# Reading side-chain swaps in a minibinder against a peptidylprolyl isomerase

The starting design is a helical, 80-residue minibinder set against a fungal (Dikarya) peptidylprolyl isomerase.

Target: MAGRLVQVARSSLRSTTTPLSYRSFIRTFTSSSPRMGVEVKNIADGDGKNFPKKGGTVTMHYVGTLANGTKFDSSRDRGKPFVTEIGIGRVIKGWDEGVPQLSLGQKAILVCSADYAYGPRGVPGAIPPNATLNFEVELLKIN

Starting binder: DKEMEEILKKEYKIMSKLSDEEIKKHLKKFFKSLGLNYDNELDRGIIFNAFKKYYEKYKKELPEKEKKLYFRLKKIFESQ

Here is the predicted structure of the unmutated complex.
Amino acid sequence: MAGRLVQVARSSLRSTTTPLSYRSFIRTFTSSSPRMGVEVKNIADGDGKNFPKKGGTVTMHYVGTLANGTKFDSSRDRGKPFVTEIGIGRVIKGWDEGVPQLSLGQKAILVCSADYAYGPRGVPGAIPPNATLNFEVELLKIN
Amino acid sequence: DKEMEEILKKEYKIMSKLSDEEIKKHLKKFFKSLGLNYDNELDRGIIFNAFKKYYEKYKKELPEKEKKLYFRLKKIFESQ
């Protein structure tokens, strides 16, 4: 893979022009998901009516896992719901954009790209560089 | 894990010598040095879990001031 153009075209000569780059082909073929930012994968419907507003308070449970399933944080392990103001930078960007998409009572997985989580730096010993994070969340209360 | 353990070893030594107000100011700098934000509530949870894990692994070996620091940190983090 390193240093090679990967083109899937039998009639094309591989060397004379730059028709499709390896990165362009790989992105099209292998990057079926998740979308950049945050993807909301529904588990159980909420009321479909009451959604958090920017700066509003939410009460929720969450379990955060790495792509390999390793848990890095959980409000359920602490036995106490997590309470925060949403949409104003008190949590990661994936939550600020993802949680307002949930209605009261909804359970979902927020799939947060690294850019919407901890980026190329990660958190030493807890979150690897460039990690996509999964948050199984349950929106318990909107105030 | 060894990188975070070396970081936390130094942080326990530093903060055990500080007042609680000095610790709060130090924590903001510490978070920033990791590319984190102390005002981000998820960042605080992850980092406190790291301090807790370090304490639980090394508590029998820690100097008394550093053992006491863990409980001071727990109070500080819970007061958020």
């Amino acid at each position: 893979m390193a240093g090679r153009l990967v083109q899937v075209a039998r009639s094309s000569l591989r060397s004379t022009t730059t028709p499709l780059s390896y990165r362009s082909f790989i992105r099209t073929f292998t990057s079926s998901s998740p979308r950049m930012g945050v993807e909301v994968k529904n588990i159980a419907d909420g009321d479909g009516k009451n959604f958090p507003k920017k700066g509003g308070t939410v009460t929720m449970h969450y379990v955060g896992t790495l792509a390999n399933g390793t848990k890095f944080d959980s409000s359920r392990d602490r036995g106490k719901p997590f309470v925060t103001e949403i949409g104003i930078g008190r949590v990661i960007k994936g939550w600020d954009e993802g949680v307002p998409q949930l209605s009261l009572g909804q359970k979902a997985i927020l799939v947060c790209s690294a850019d919407y989580a901890y980026g190329p730096r990660g958190v030493p010993g807890a979150i690897p560089p460039n990690a996509t994070l999964n948050f199984e969340v349950e929106l318990l209360k909107i105030n | 894990d060894k990188e975070m353990e070396e970081i936390l070893k130094k942080e326990y030594k530093i903060m055990s010598k500080l007042s609680d107000e000095e610790i709060k100011k130090h924590l903001k700098k510490f978070f920033k040095s990791l590319g984190l934000n102390y005002d981000n509530e998820l960042d605080r949870g992850i980092i406190f879990n790291a301090f807790k894990k370090y304490y639980e692994k090394y508590k029998k070996e820690l100097p008394e001031k550093e053992k006491k620091l863990y409980f001071r940190l727990k109070k500080i983090f819970e007061s958020q």

The binder's third helix and the loop before it make most of the contact. Binder Leu42 sits in a hydrophobic pocket formed by target Tyr62, Phe82, Val91, Ile92 and Trp95, while the first two helices lean on the target loop around Arg121 and Pro124.

Every effect on binding described here comes from computed structures and interface scores, not from experiments. Swaps always refer to the binder.

## 1. N40D/E41I/L42Y/I46Y

Besides Leu42 in the pocket, this trial changes Asn40 (touching target Arg90 and Val91), Glu41 (target Phe82, Thr84 and Arg90) and Ile46 (target Phe72 and Tyr118). Our model suggests that the set greatly hinders recognition compared with the starting design. The variant cannot be placed reliably. The tyrosines may be too bulky, but no single swap can be blamed.

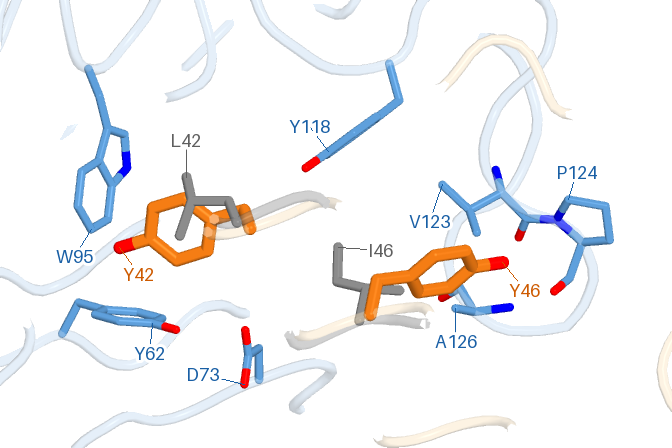
L42Y and I46Y are overlaid on the earlier pose near target Tyr62, Trp95 and Tyr118, with old side chains gray, new ones orange and target residues blue. The close-ups each come from a single predicted structure, whose polar contacts are dashed; only those that persist from model to model count as bonds in the text.

## 2. E3R

Binder Glu3, in the first helix, only grazes target Pro124. The expected effect of E3R is that binding gets neither stronger nor weaker. Arginine grazes the same proline, so charge seems to matter little at this edge.

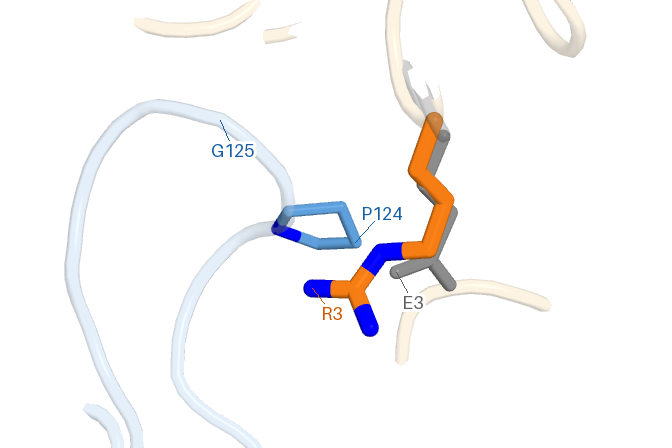
E3R is shown beside target Pro124 and Gly125.

## 3. E41D

Binder Glu41 rests against target Phe82 and Thr84, hydrogen-bonds to that threonine, and pairs backbone to backbone with target Arg90. According to the prediction, E41D makes the binder far better at holding the target, and it becomes the best design so far.

Aspartate keeps those contacts and adds a salt bridge to target Arg90, which also gains a backbone hydrogen bond with binder Asp39. Being one methylene shorter probably places the carboxylate better, enough to outweigh binder Arg44 now lying near the same positive residue.

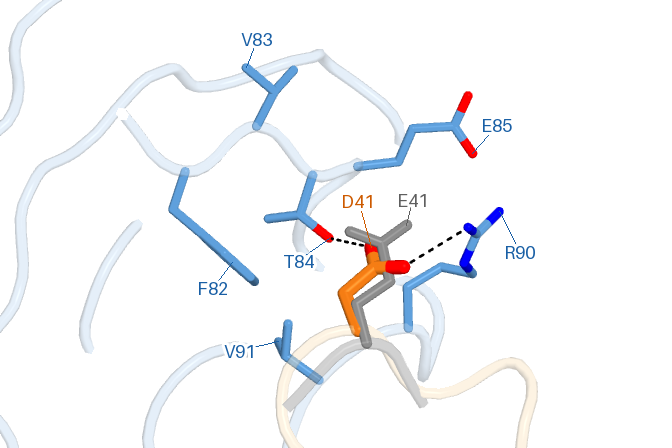
E41D is shown with target Phe82, Thr84 and Arg90.

## 4. L42Q/I46V

Binder Leu42 fills the pocket, and Ile46, a helical turn along, now touches target Phe72, Asp73, Tyr118 and Val123. The modelled interaction loses a great deal of strength against the best design so far.

Glutamine hydrogen-bonds to the backbone of target Ile92 but leaves target Tyr62 and Phe82, while valine touches only target Val123 and Ile127. Burying a polar amide is a plausible cost, though this trial cannot separate the swaps.

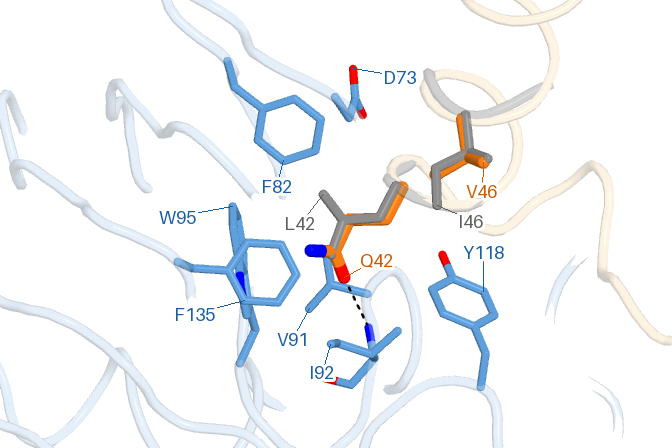
L42Q and I46V are shown with target Phe82, Ile92, Trp95 and Tyr118.

## 5. K53F

Binder Lys53, farther along the third helix, has no lasting contact with the target. Here's my read on the K53F prediction: probably no real difference. Phenylalanine finds no partner either, so it appears to be out of reach.

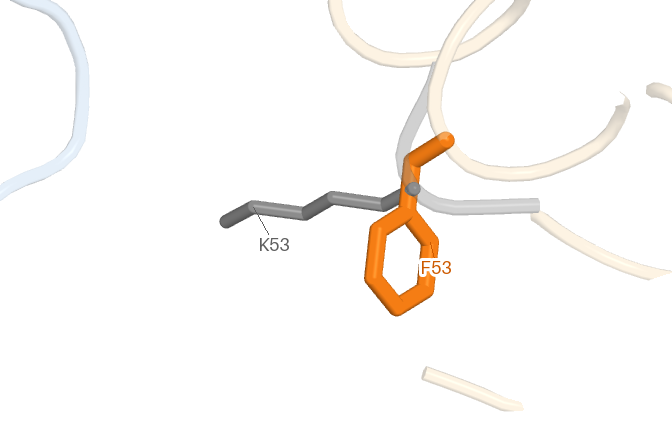
K53F is shown with no target residue near enough to draw.

## 6. D43H/I46V

Binder Asp43 touches and hydrogen-bonds to target Tyr118, while binder Ile46 spans target Phe72, Asp73, Tyr118 and Val123. Our model suggests that the pair enhances recognition, so both swaps are carried forward with E41D.

Histidine lies against target Tyr118 without the old hydrogen bond, and valine contacts target Phe72, Asp73, Val123 and Ile127. A ring may suit the tyrosine better than a carboxylate does, or valine may fit more easily. Neither swap is tested alone.

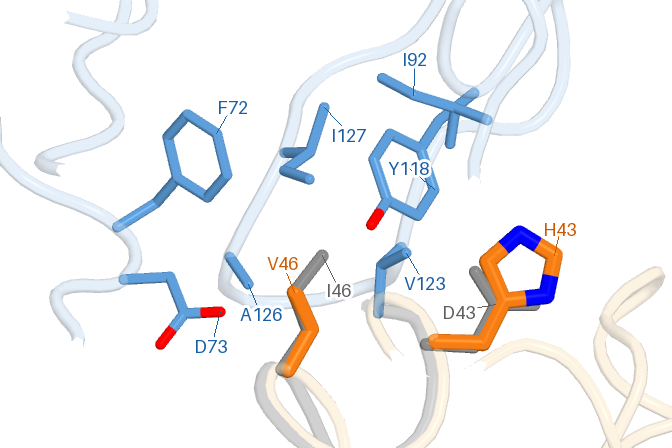
D43H and I46V are shown with target Phe72, Tyr118, Val123 and Ile127.

## 7. G45N

Binder Gly45 just brushes target Asp73. The G45N variant's computed interaction keeps about the strength of the best design so far, and glycine stays. Asparagine hydrogen-bonds to target Tyr62, but binder Asp39 and Asn40 lose contacts with target Arg90, so gains and losses may cancel.

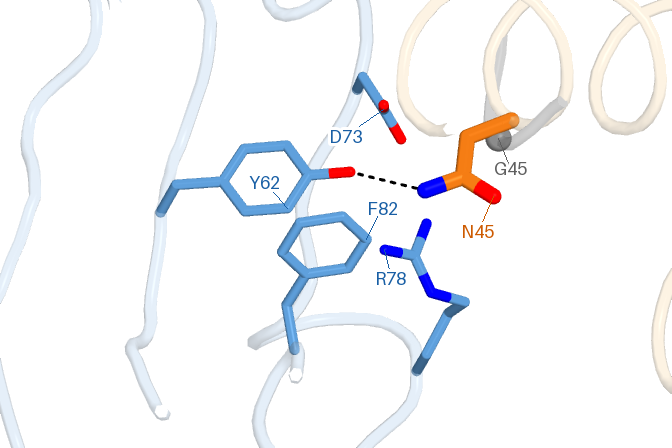
G45N is shown with target Tyr62, Asp73, Arg78 and Phe82.

## 8. D1L/M4E/L34F/L42F

Binder Asp1 and Met4 touch target Gly125 and Pro124 respectively, binder Leu34 skims target Arg121, and binder Leu42 occupies the pocket. The predicted effect of these swaps is much weaker binding. No trustworthy bound arrangement emerges. Phenylalanine could overfill the pocket, although the other swaps may contribute.

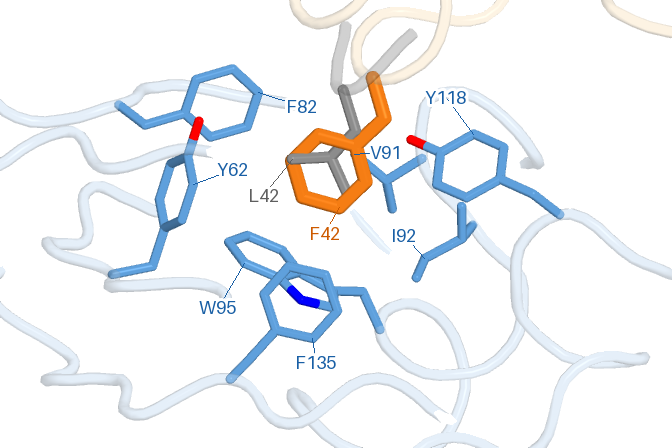
L42F is shown among target Tyr62, Phe82, Ile92 and Trp95.

## 9. L42Q/K53F

Binder Leu42 is surrounded by the pocket, whereas binder Lys53 stands clear of the target. According to the prediction, the pair makes the binder far worse at holding on. Glutamine again bonds to the backbone of target Ile92 and gives up target Tyr62 and Phe82. K53F still makes no steady contact and is neutral in trial 5, so I suspect L42Q.

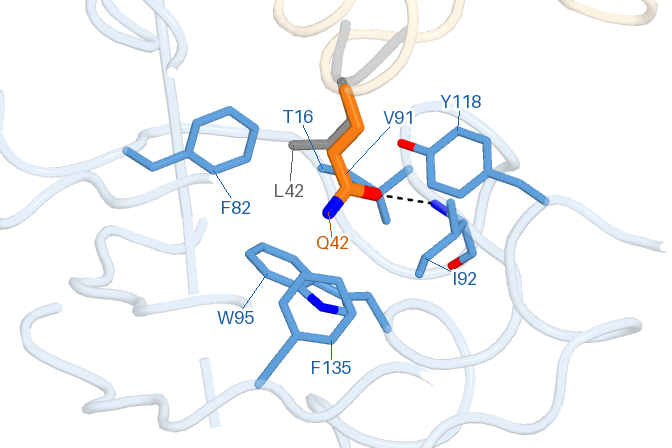
L42Q is shown near target Phe82, Ile92 and Trp95, with the old binder overlaid on the new pose.

## 10. G35L/D41Y/L42I/V46E

Along with Leu42, this changes binder Gly35 (grazing target Arg121), Asp41 (salt-bridged to target Arg90) and Val46 (against target Phe72, Asp73, Val123 and Ile127). My read on the computed result: probably a large loss in affinity.

The model finds no convincing placement, leaving no contacts to interpret. Removing the salt bridge and putting glutamate in a mostly nonpolar patch beside target Asp73 both look costly.

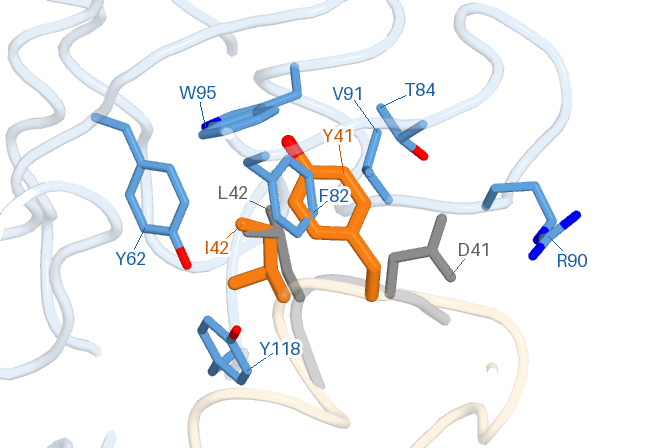
D41Y and L42I are overlaid on the earlier pose near target Phe82, Thr84, Arg90 and Trp95.

## 11. L34F/L36K

Binder Leu34 scarcely reaches target Arg121, and binder Leu36, in the following loop, nestles against target Tyr118 and Val123. Our model suggests that the pair strongly hinders recognition.

Phenylalanine meets target Arg121, Val123 and Pro124, while lysine keeps only the tyrosine. The binder shifts, and its Leu42 loses target Phe82. Extra contact at the rim may come at the expense of the central fit.

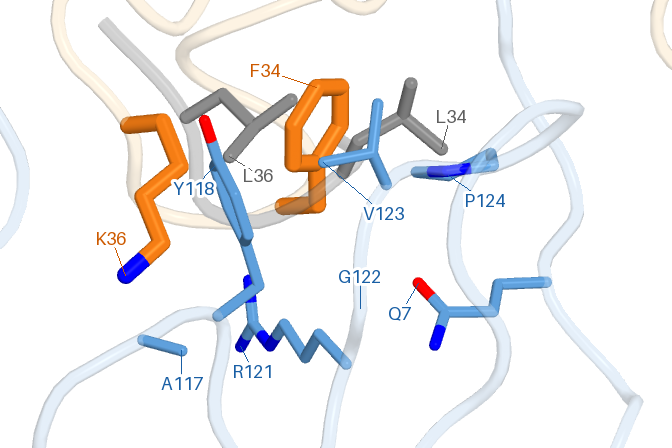
L34F and L36K are shown near target Tyr118, Arg121 and Val123, with the old binder overlaid on the new pose.

## 12. L42Q

Here only binder Leu42 changes, amid the pocket's aromatic and aliphatic side chains. The expected effect is that binding gets much weaker.

Glutamine still touches target Phe82, Val91, Ile92 and Trp95 and bonds to that isoleucine's backbone, but loses target Tyr62. This time the swap is isolated. The new hydrogen bond probably cannot repay the cost of stripping water from an amide and giving up leucine's hydrophobic burial.

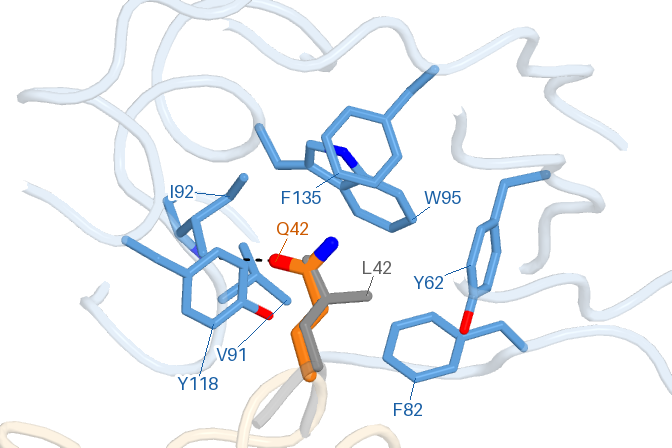
L42Q is shown among target Tyr62, Phe82, Val91, Ile92 and Trp95.

## 13. D39N/N40S/D41E/L42Q

Binder Asp39, Asn40 and Asp41 all engage target Arg90, just ahead of binder Leu42 in the pocket. According to the prediction, changing this stretch makes the binder far worse at holding the target.

Serine bonds to the backbone of target Arg90, but binder Asn39 hardly reaches that residue and binder Glu41 keeps only target Phe82. L42Q alone causes a large predicted loss, so the others' share is unclear.

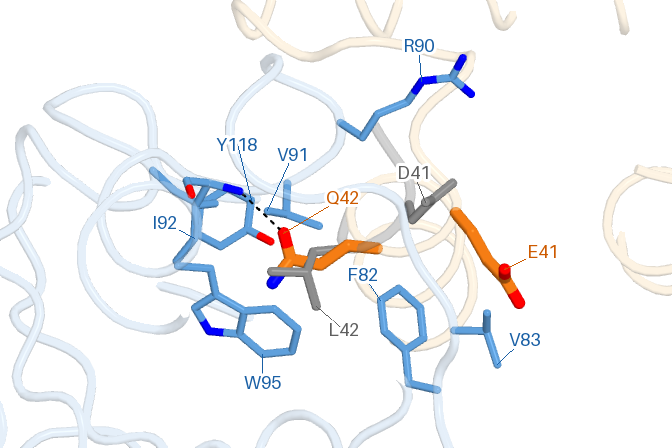
D41E and L42Q are shown with target Phe82, Arg90, Ile92 and Trp95.

## 14. E3Q/H43L

Binder Glu3 now rests on target Pro124, and binder His43 on target Tyr118. The variant's modelled interaction loses much of its strength against the best design so far.

Glutamine makes no lasting contact, while leucine touches target Tyr118 and Val123. Binder Ser33, Leu36 and Asp39 lose contacts with target Arg121, Tyr118 and Arg90 respectively. Leucine may unsettle the neighboring loop, but E3Q cannot be ruled out.

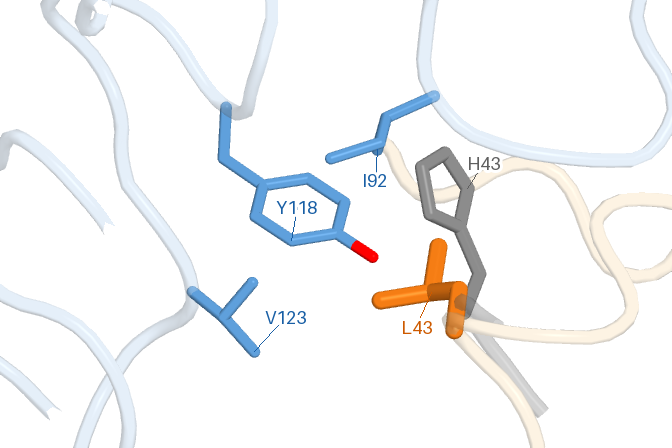
H43L is shown with target Ile92, Tyr118 and Val123.

## 15. L42E/R44L

Binder Leu42 sits in the pocket, and binder Arg44 lies near the like charge of target Arg90. My read on this prediction: probably a large loss in affinity. The binder has no dependable position on the target. Burying a carboxylate likely costs more than any relief of repulsion could return.

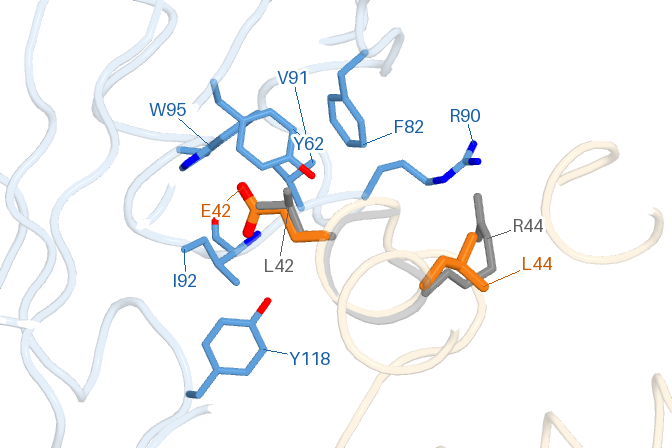
L42E and R44L are overlaid on the earlier pose near target Phe82, Arg90 and Trp95.

## 16. D1N/L34V/G35L/N40G

Binder Asp1 touches target Gly125, and binder Leu34 and Gly35 skim target Arg121. Binder Asn40 lies against target Arg90 and Val91, bonding to the valine's backbone. Our model suggests that these swaps severely hinder recognition.

Valine reaches target Val123, but binder Gly40 lacks the old hydrogen bond, the pose moves, and binder Leu36 leaves target Tyr118 and Val123. Removing one loop glycine and adding another may reshape the loop.

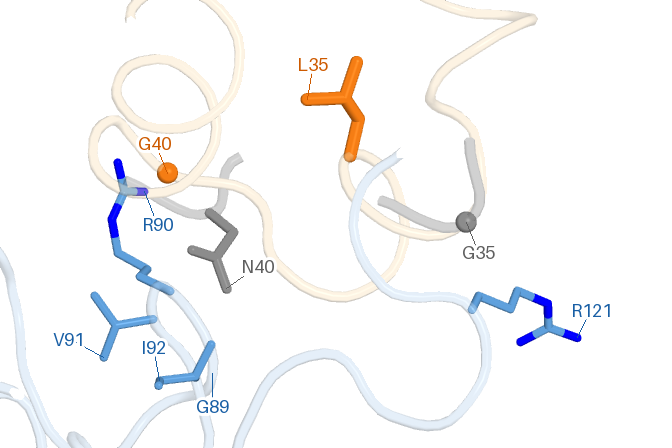
G35L and N40G are shown with target Arg90, Val91 and Arg121.

## 17. E3R/N40D

Binder Glu3 contacts target Pro124, and binder Asn40 bonds to the backbone of target Val91. The predicted effect of the pair is that binding gets weaker.

Arginine loses the proline. Aspartate still touches target Val91 but bonds to the backbone of target Ile92 instead. Losing asparagine's hydrogen-bond donor may be the cause, though E3R's neutral result comes from an earlier design and does not clear it here.

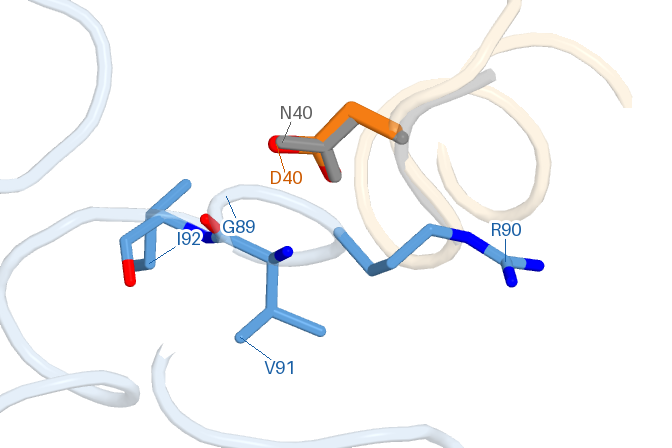
N40D is shown with target Gly89, Arg90, Val91 and Ile92.

## 18. M4G/K10E/F30Y/F31L

Binder Met4 leans on target Pro124, while binder Lys10, Phe30 and Phe31 have no persistent target contacts. According to the prediction, the set makes the binder better at holding the target, and it is kept.

Binder Gly4 and Tyr30 only brush target Pro124, but binder Ile7 and Leu34 now settle against it, and binder Leu42 gains a backbone hydrogen bond with target Tyr118. The first two helices may repack around the proline, with no one swap earning the credit.

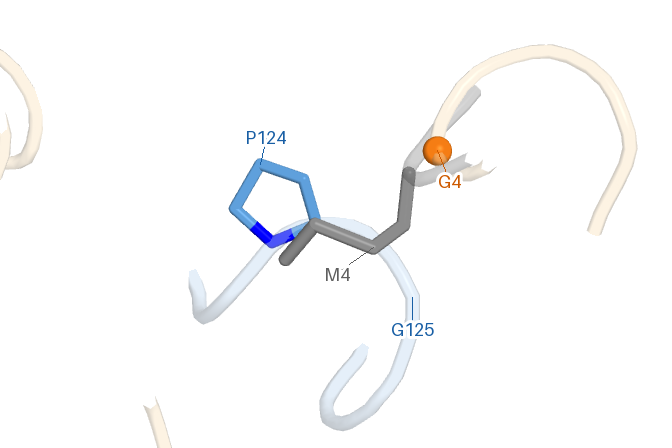
M4G is shown near target Pro124 and Gly125, with the old binder overlaid on the new pose.

## What this target wants

The best design overall comes from trial 18 and carries M4G/K10E/F30Y/F31L/E41D/D43H/I46V. It has a confidently modelled interface and is predicted to bind far better than the start.

Final binder: DKEGEEILKEEYKIMSKLSDEEIKKHLKKYLKSLGLNYDNDLHRGVIFNAFKKYYEKYKKELPEKEKKLYFRLKKIFESQ

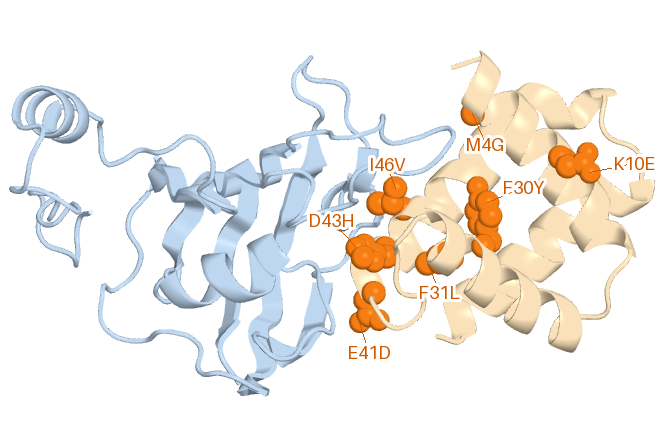
The whole final complex is shown with the target pale blue, the binder pale orange and side chains that differ from the start as orange spheres.

The predictions favor leucine at binder position 42, in the pocket of target Tyr62, Phe82, Val91, Ile92 and Trp95. Glutamine alone is very costly there. Variants with glutamate, isoleucine, phenylalanine or tyrosine also fare badly, though always alongside other swaps.

Beside the pocket, they favor short polar side chains: binder Asn40 bonding to the backbone of target Val91, and aspartate over glutamate at binder position 41. E41D is the only gain isolated to one swap, although its salt bridge is not evident in the final model.

Toward target Tyr118 and Val123, the favored binder combination is a nonpolar Leu36, the ring of His43 and a compact Val46, with binder Ile7 and Leu34 covering target Pro124. These preferences rest on grouped swaps and are less certain. The single swaps at binder positions 3, 45 and 53 change little.

The predictions argue against polar, charged or oversized residues in the pocket, against disturbing the loop before the third helix, and against adding rim contacts that shift the binder's central fit.